# Designing a minibinder against the small ribosomal subunit protein uS8

The surface covered here is a shallow patch built mostly from loops on bacterial uS8, a protein of the small ribosomal subunit. Greasy side chains and prolines sit beside charged groups, and the binder, a 92-residue helical minibinder, lays two of its helices across them. Every verdict on binding below is a prediction drawn from a modelled interface, and the structures are computed too; nothing was measured.

Target sequence: MDPIADMFSAIKNALMQKKDYVIVPSSKLKEAILEILKKEGFIKDWERLEEERKGTQYMLKIHLKYLDPKKEVSPLTEIKKISKPGRRVYVPKHRIPYVRRGLGIAILSTDAGVVTDHEARKLGKGGEVIAFVW

Starting binder sequence: MSFEEIFKMKGKNAEEVIEELMKILKSPEGIEELKEALKKFRKKAKRKTKESKQLFEKLEKVLDYLQKKGKIERDVVRVLVRLALRAQELEQ

In silico complex, binder last:
Amino acid sequence: MDPIADMFSAIKNALMQKKDYVIVPSSKLKEAILEILKKEGFIKDWERLEEERKGTQYMLKIHLKYLDPKKEVSPLTEIKKISKPGRRVYVPKHRIPYVRRGLGIAILSTDAGVVTDHEARKLGKGGEVIAFVW
Amino acid sequence: MSFEEIFKMKGKNAEEVIEELMKILKSPEGIEELKEALKKFRKKAKRKTKESKQLFEKLEKVLDYLQKKGKIERDVVRVLVRLALRAQELEQ
């Protein structure tokens, strides 16, 4: 079970279907990842949907970004989950990967939080490589 | 300046290429120059695959977006660079 990979698949499928948004179950890690995707321009926005809460679970609405009226071009080409249950991927500060010759990003979980490869290098911190995005 | 020269990565990192393009694209003249460069590159292109055709159409849409928006967004320029580099790769 990989809830982060499930969210990435939902985003990719929704983009392929030219939808304006997709809804996924919440988690703090998902929110941190979505904030990076928003700040890096891969999605338009995201928000919490607390109206249909079941217990402590609420939903996240992810607003997808397109560059044309026919929804044929998105700034998001691919999200690839790197670290997986049963096969975690960690890198030290000197081995933080570059994605697509620097045109994409890596998302890392560090002791300073969830950050991009650029920020991880600036902080001098390695961590778990969650995903590549381009 | 040609399409290939505008998107040349040799000796540069991605951030440098994006920053240089943002300077060019701030003016309507720069956007038009890039549109003309793309038109010339497409006319010379030897690949007639579905992927190549779609890639050129996407490049045109991104340039139209930048021209219409009037504000140059870094994430959109990143998309432009990525698509342009792919188009050059298909022609090699």

On the target, one loop supplied Leu67, Asp68, Glu72, Val73, Ser74 and Pro75, with Lys65 close by. A second area held Glu40, Gly41 and Phe42, and a third held Arg101, Gly102 and Leu103. Thr77 and Trp134, both in strands, lay at the edge.

In the starting binder, helix 4 placed Lys58, Lys61 and Tyr65 over the Leu67–Val73 stretch. Helix 5 ran alongside with Asp75, Val76, Arg78, Val79, Val81 and Arg82. Met9, in a loop, and Ala14, in helix 2, covered the Arg101–Leu103 loop. This binder was the first template.

## 1. Arg78Trp

Arg78 sat in helix 5 of the binder. Its side chain hydrogen-bonded to the backbone of the target's Glu40 and packed against Leu103. The substitution put a large aromatic ring there.

Binding with Arg78Trp was predicted to worsen, and by a wide margin. The model found no placement of the new side chain that could be trusted, so its contacts cannot be read. Tryptophan is bulky and uncharged, and probably could not stand in for the long, charged arginine. The template stayed unchanged.

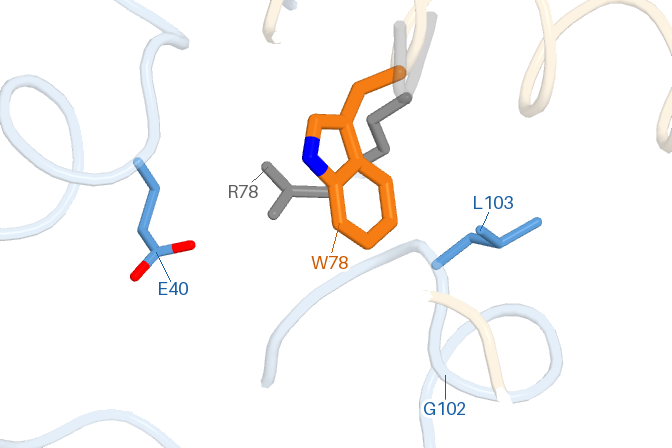
Close-up of Arg78Trp near the target's Glu40, Gly102 and Leu103, with the old side chain gray, the new one orange and the target's residues blue. In every panel, a dashed line is a polar contact in that particular model; only those that persist from model to model count as bonds in the text.

## 2. Tyr65Phe

Tyr65, in helix 4, packed against the target's Leu67. The substitution removed only the hydroxyl group and kept the ring.

The Tyr65Phe variant's engagement with the target likely faded. Phe65 still covered Leu67 and also reached Asp68 and Pro69, so the position itself gained contacts. Elsewhere, the binder's Lys58 and Lys61 lost their packing on Val73, and Asp75 lost Gly41, while Val62 and Arg82 picked up new contacts. The loss of the polar hydroxyl may have mattered, but the contacts do not settle it. The template was kept.

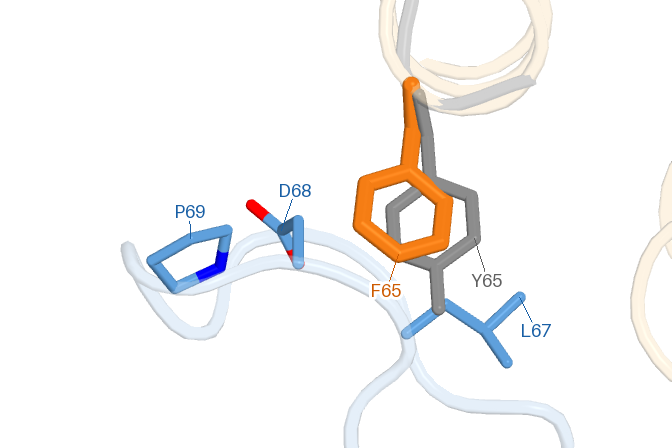
Close-up of Tyr65Phe, with the old binder laid onto the new pose and the target's Leu67, Asp68 and Pro69 drawn.

## 3. Ala14Val

Ala14, in helix 2, packed its small side chain against the target's Gly102 and Leu103. The substitution added two methyl groups.

On the predictions, the Ala14Val binder was likely far looser than the template. No reliable position emerged for Val14. The likeliest reading is that the space beside this loop is tight and the branched side chain was too large for it. Ala14 remained in the template.

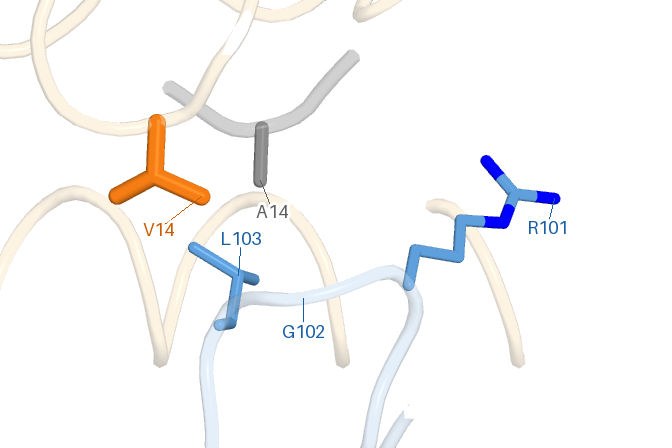
Close-up of Ala14Val, with the target's Arg101, Gly102 and Leu103 drawn.

## 4. Tyr65Gln

This design returned to Tyr65 and its packing on the target's Leu67, replacing the aromatic ring with a flexible polar chain.

Tyr65Gln was predicted to impair binding to the target. Gln65 rested on Asp68 and no longer packed on Leu67. Arg78 also lost its hydrogen bond to the backbone of Glu40, and Arg82 exchanged its bond to Thr77 for one to the backbone of Leu103. A polar amide is probably a poor match for greasy Leu67. The template did not change.

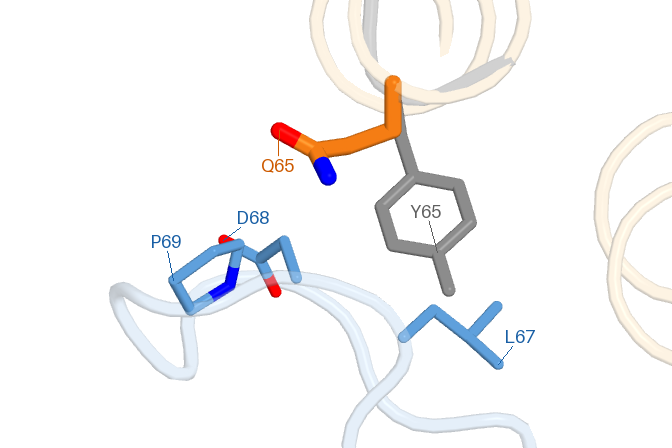
Close-up of Tyr65Gln, with the old binder laid onto the new pose and the target's Leu67, Asp68 and Pro69 drawn.

## 5. Lys61Ile

Lys61, in helix 4, packed against the target's Asp68 and Val73 and formed salt bridges with Asp68 and Glu72. The substitution gave up the positive charge for a branched, greasy side chain.

The predicted grip of the Lys61Ile variant on the target tightened. Ile61 kept the packing on Asp68 and Val73 without the salt bridges, while the binder's Val79 lost its contact with Leu67. Greasy contact with Val73 probably outweighed the lost charge pairing. Lys61Ile was carried forward into the template.

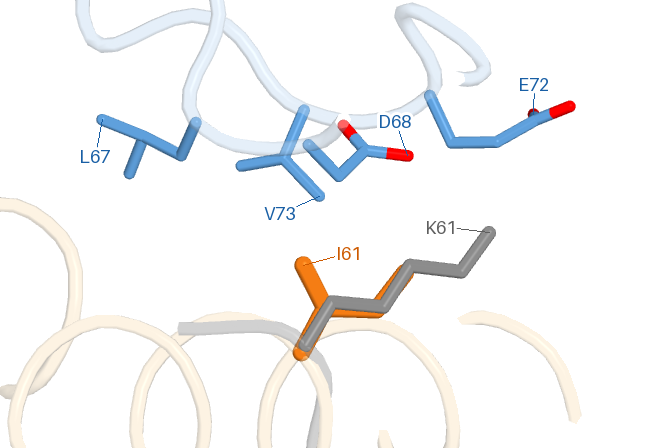
Close-up of Lys61Ile, with the target's Leu67, Asp68, Glu72 and Val73 drawn.

## 6. Ile61Ala

The new Ile61 packed against the target's Asp68 and Val73. The substitution cut it back to a single methyl group.

Ile61Ala: a worse binder, by prediction. Ala61 made only faint contact with the same two residues, and renewed packing of Val79 on Leu67 did not make up for it. The side chain was probably too short to fill the space. Ile61 stayed in the template.

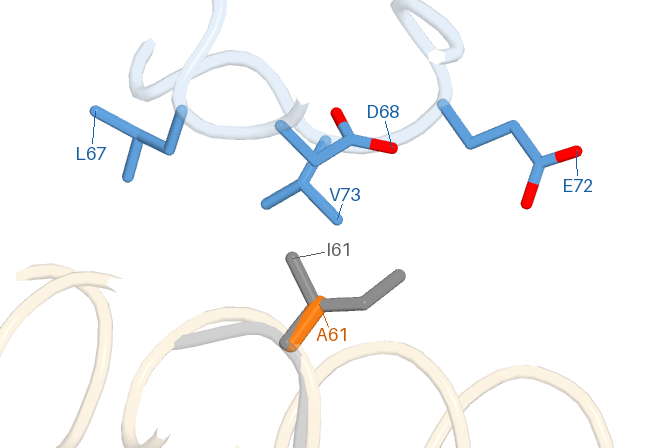
Close-up of Ile61Ala, with the target's Leu67, Asp68, Glu72 and Val73 drawn.

## 7. Asp75Tyr

The binder's Asp75, in helix 5, packed against the target's Gly41 and formed a salt bridge with Lys65. The substitution exchanged a short acid for a large aromatic side chain.

Binding with Asp75Tyr was predicted to improve. Tyr75 packed on Gly41, Lys65 and the target's own Pro75. Two salt bridges to Lys65 were gone, the one from Asp75 and another from the binder's Glu73, while Ile61 now also reached Glu72. The broad ring likely offered more contact surface than the acid. Asp75Tyr joined Lys61Ile in the template.

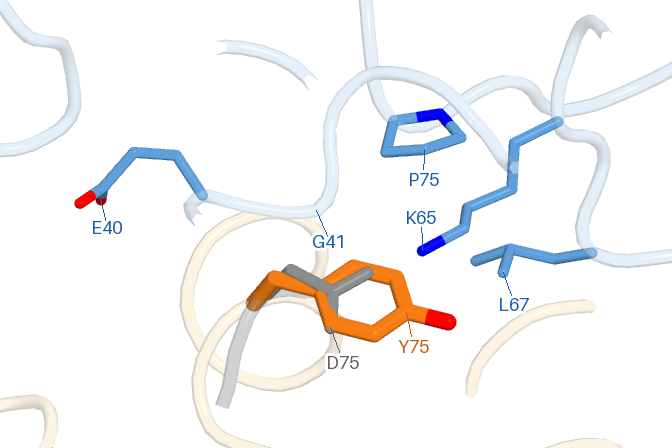
Close-up of Asp75Tyr, with the target's Glu40, Gly41, Lys65, Leu67 and Pro75 drawn.

## 8. Ile61Ser

In the updated template, Ile61 packed against the target's Asp68, Glu72 and Val73. The substitution put a small, polar side chain there.

The Ile61Ser variant's engagement with the target likely faded. Ser61 had only slight contact with Asp68 and Val73, although Tyr75 and Val79 both gained packing on Leu67. Serine is smaller than isoleucine and polar, so it probably covered Val73 poorly. The template kept Ile61.

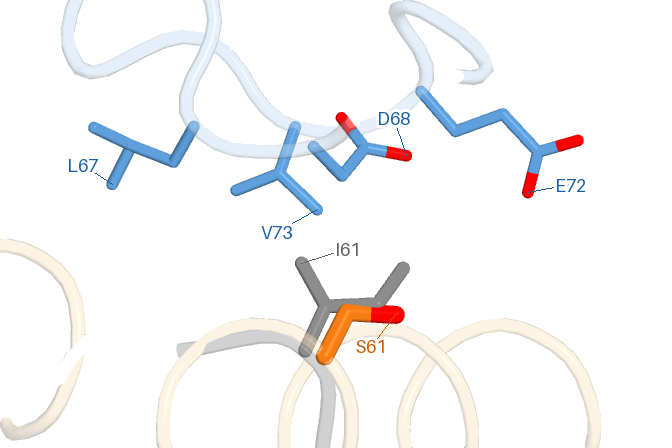
Close-up of Ile61Ser, with the target's Leu67, Asp68, Glu72 and Val73 drawn.

## 9. Arg78Ala

Arg78 still hydrogen-bonded to the backbone of the target's Glu40, and it now packed on both Phe42 and Leu103. The substitution removed nearly all of the side chain.

The Arg78Ala binder was likely looser than the template, according to the predictions. Ala78 had a trace of contact with Leu103 and nothing more, while Arg82 gained packing on Leu103 and Trp134. The lost reach and hydrogen bond probably explain the decline. Arg78 was retained.

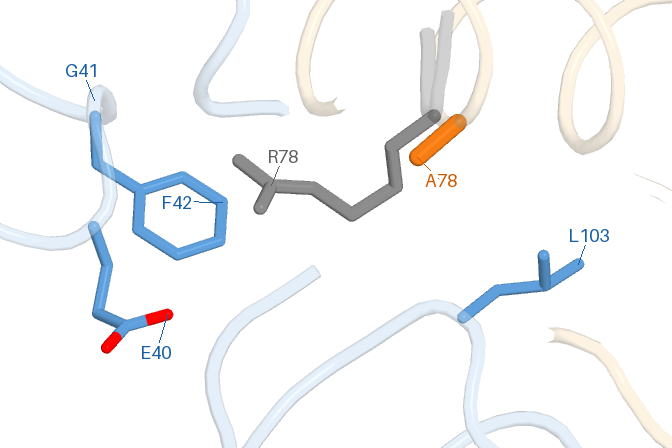
Close-up of Arg78Ala, with the target's Glu40, Gly41, Phe42 and Leu103 drawn.

## 10. Val79Thr

Val79, in helix 5, packed against the target's Pro75. The substitution kept a similar, branched shape but replaced a methyl group with a hydroxyl.

Val79Thr was worth a look, because it was predicted to improve binding to the target. Thr79 lay only lightly against Leu67, Val73, Ser74 and Pro75, and Arg82 gained packing on Trp134. Threonine's polarity may suit this mixed surface, but such light contacts do not fully explain the gain. Val79Thr was carried forward.

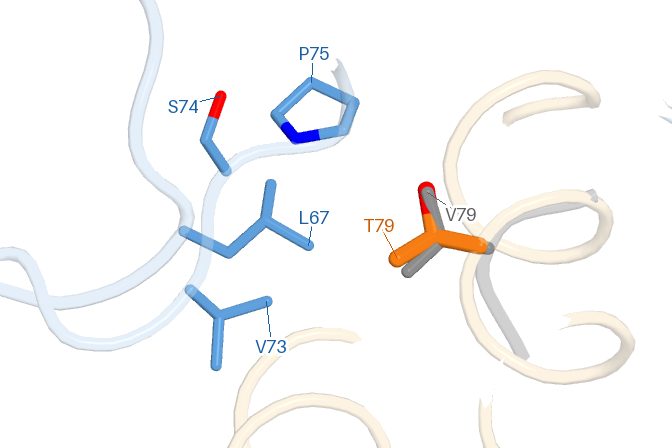
Close-up of Val79Thr, with the target's Leu67, Val73, Ser74 and Pro75 drawn.

## 11. Asn13Thr

Asn13, in the loop before helix 2, had marginal contact with the target's Arg101. The substitution introduced a smaller, branched polar side chain.

The predicted grip of the Asn13Thr variant on the target neither tightened nor loosened. Thr13 held no lasting contact, and the neighbouring Ala14 lost a backbone-to-backbone hydrogen bond with Arg101. The side chain at 13 had probably contributed little to begin with. The template stayed as it was.

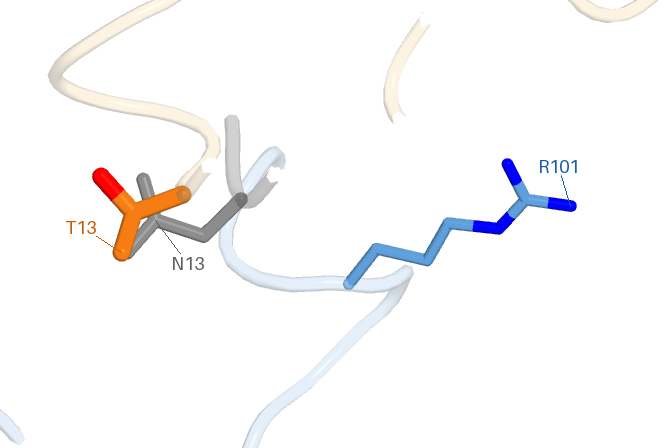
Close-up of Asn13Thr, with the target's Arg101 drawn.

## 12. Lys68Ser

Lys68, in helix 4, had no lasting contact with the target. The substitution shortened the side chain and removed its charge.

Lys68Ser: no predicted change in binding. Ser68 did not touch the target either, which probably accounts for the flat result. The template kept Lys68.

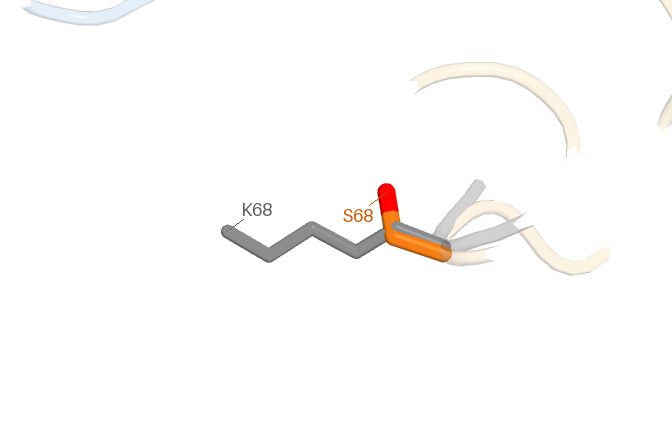
Close-up of Lys68Ser, where no target residue is close enough to be drawn.

## 13. Thr79Ala

Thr79 lay lightly against the target's Leu67, Val73, Ser74 and Pro75. The substitution removed its hydroxyl and one methyl group.

Binding with Thr79Ala was predicted to worsen severely. Ala79 kept slight contact with Leu67 and Pro75 only. Arg78 formed a salt bridge with Glu40, but Ala14 lost its backbone hydrogen bond with Arg101. Alanine was probably too small here, though the contacts lost look modest beside so large a drop. Thr79 stayed.

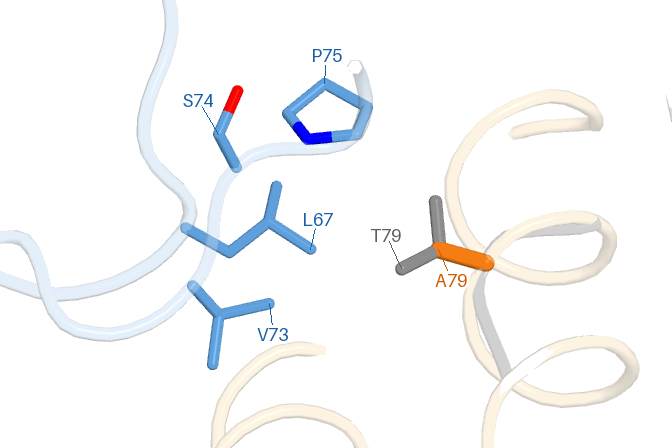
Close-up of Thr79Ala, with the target's Leu67, Val73, Ser74 and Pro75 drawn.

## 14. Tyr65Trp

Tyr65 still packed on the target's Leu67. The substitution installed a larger aromatic side chain.

The Tyr65Trp variant's engagement with the target likely faded. Trp65 packed on Leu67, Asp68 and Pro69 and hydrogen-bonded to the backbone of Leu67, while Tyr75 gained Leu67 and Ala14 lost its backbone bond with Arg101. The added bulk may have disturbed the fit, but the contacts at 65 give no clear reason for the decline. Tyr65 was kept.

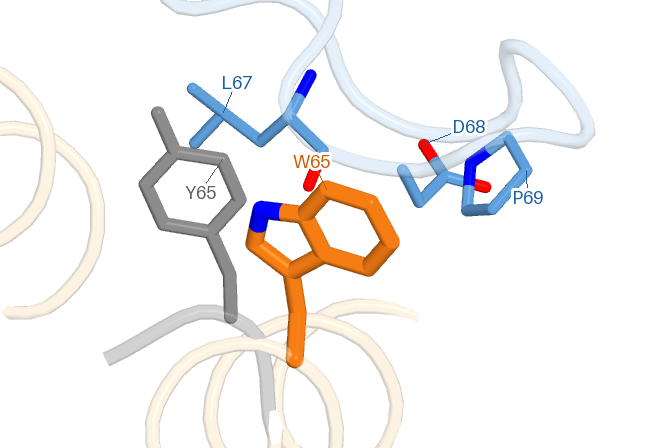
Close-up of Tyr65Trp, with the target's Leu67, Asp68 and Pro69 drawn.

## 15. Glu15Lys

Glu15, in helix 2, made no lasting contact with the target. The substitution reversed its charge.

The Glu15Lys binder was likely on par with the template. Lys15 found no steady partner on the target, so the new charge probably had little to act on. The template was unchanged.

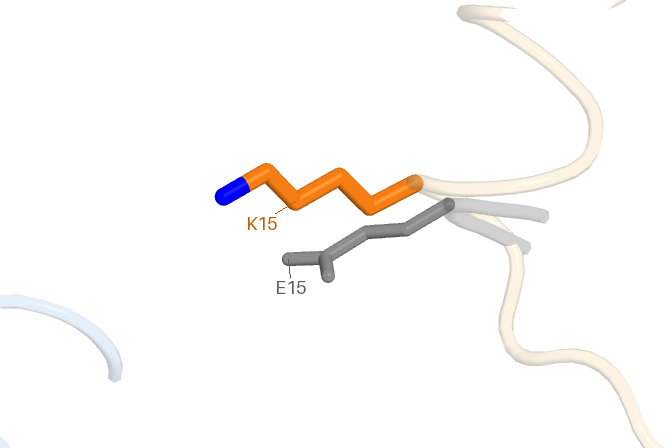
Close-up of Glu15Lys, where no target residue is close enough to be drawn.

## 16. Asp64Asn

Asp64, in helix 4, also stood clear of the target. The substitution removed its charge at almost the same size.

Asp64Asn was not predicted to move binding to the target. Asn64 stayed out of contact as well, which fits the result. Asp64 remained.

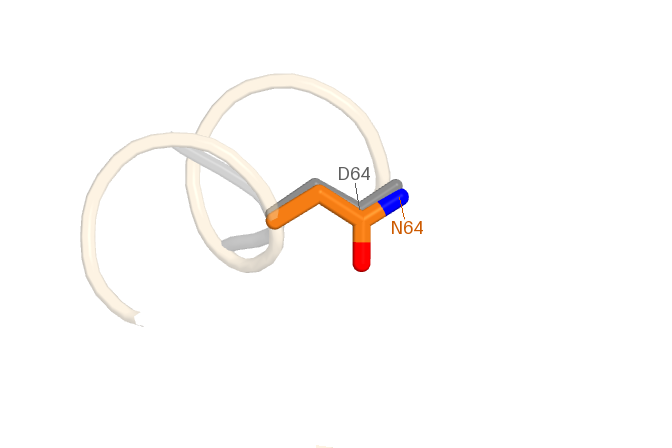
Close-up of Asp64Asn, where no target residue is close enough to be drawn.

## 17. Leu85Tyr

Leu85, towards the end of helix 5, grazed the target's Leu103. The substitution brought in a larger aromatic side chain with a hydroxyl.

The predicted grip of the Leu85Tyr variant neither tightened nor loosened. Tyr85 traded the faint contact with Leu103 for an equally faint one with Arg101, so probably little was gained or lost. The template kept Leu85.

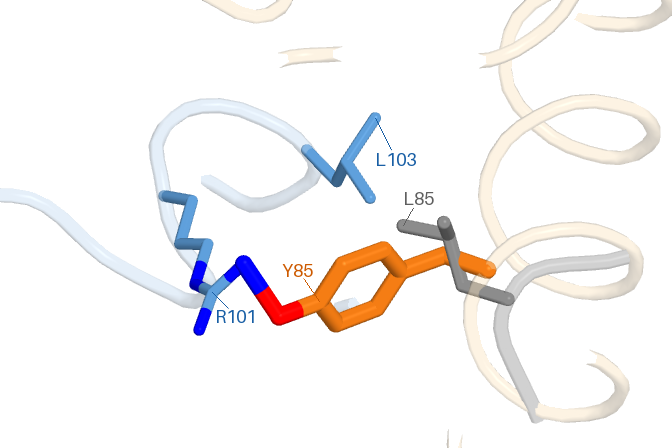
Close-up of Leu85Tyr, with the target's Arg101 and Leu103 drawn.

## The best design

The best design overall carried Lys61Ile, Asp75Tyr and Val79Thr, and was predicted to bind far better than the starting binder.

Final binder sequence: MSFEEIFKMKGKNAEEVIEELMKILKSPEGIEELKEALKKFRKKAKRKTKESKQLFEKLEIVLDYLQKKGKIERYVVRTLVRLALRAQELEQ

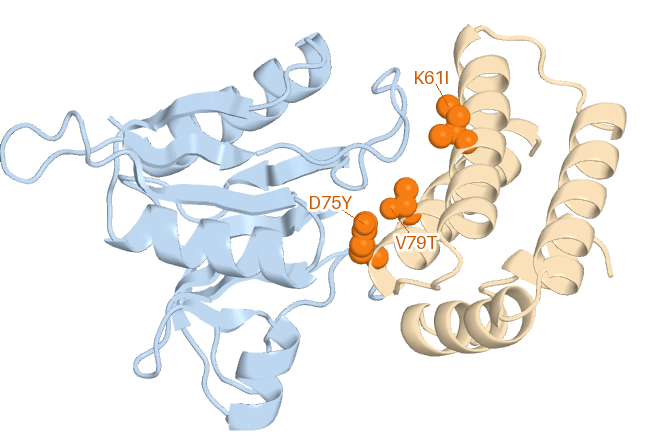
The whole final complex, with the target pale blue, the binder pale orange and the side chains that differ from the start shown as orange spheres.

## What this target wants from a binder

The predictions favor a greasy, branched side chain at binder position 61, over the target's Val73. Isoleucine did better there than lysine, despite losing two salt bridges, and better than alanine or serine. At position 75, they favor a broad aromatic side chain against Gly41, Lys65 and Pro75 over a short acid, though only tyrosine was tried.

Position 78 calls for arginine, whose side chain reached the backbone of Glu40 and packed beside Leu103; both tryptophan and alanine were predicted to be worse. Position 65 favors tyrosine over Leu67. Phenylalanine and tryptophan touched more of the target there and still fell short, so added contact is not a dependable guide.

Position 14 should stay small, since valine was predicted to do great harm beside Gly102 and Leu103. Position 79 favors threonine over valine, and valine over alanine as far as separate templates can be compared, for reasons the contacts only partly show.

Changes at positions 15, 64 and 68, away from the surface, made no predicted difference, and neither did those at 13 and 85, at its margin. The predictions favor spending effort on the residues that face the target, and avoiding extra bulk at 14 and shortened side chains at 61, 78 and 79.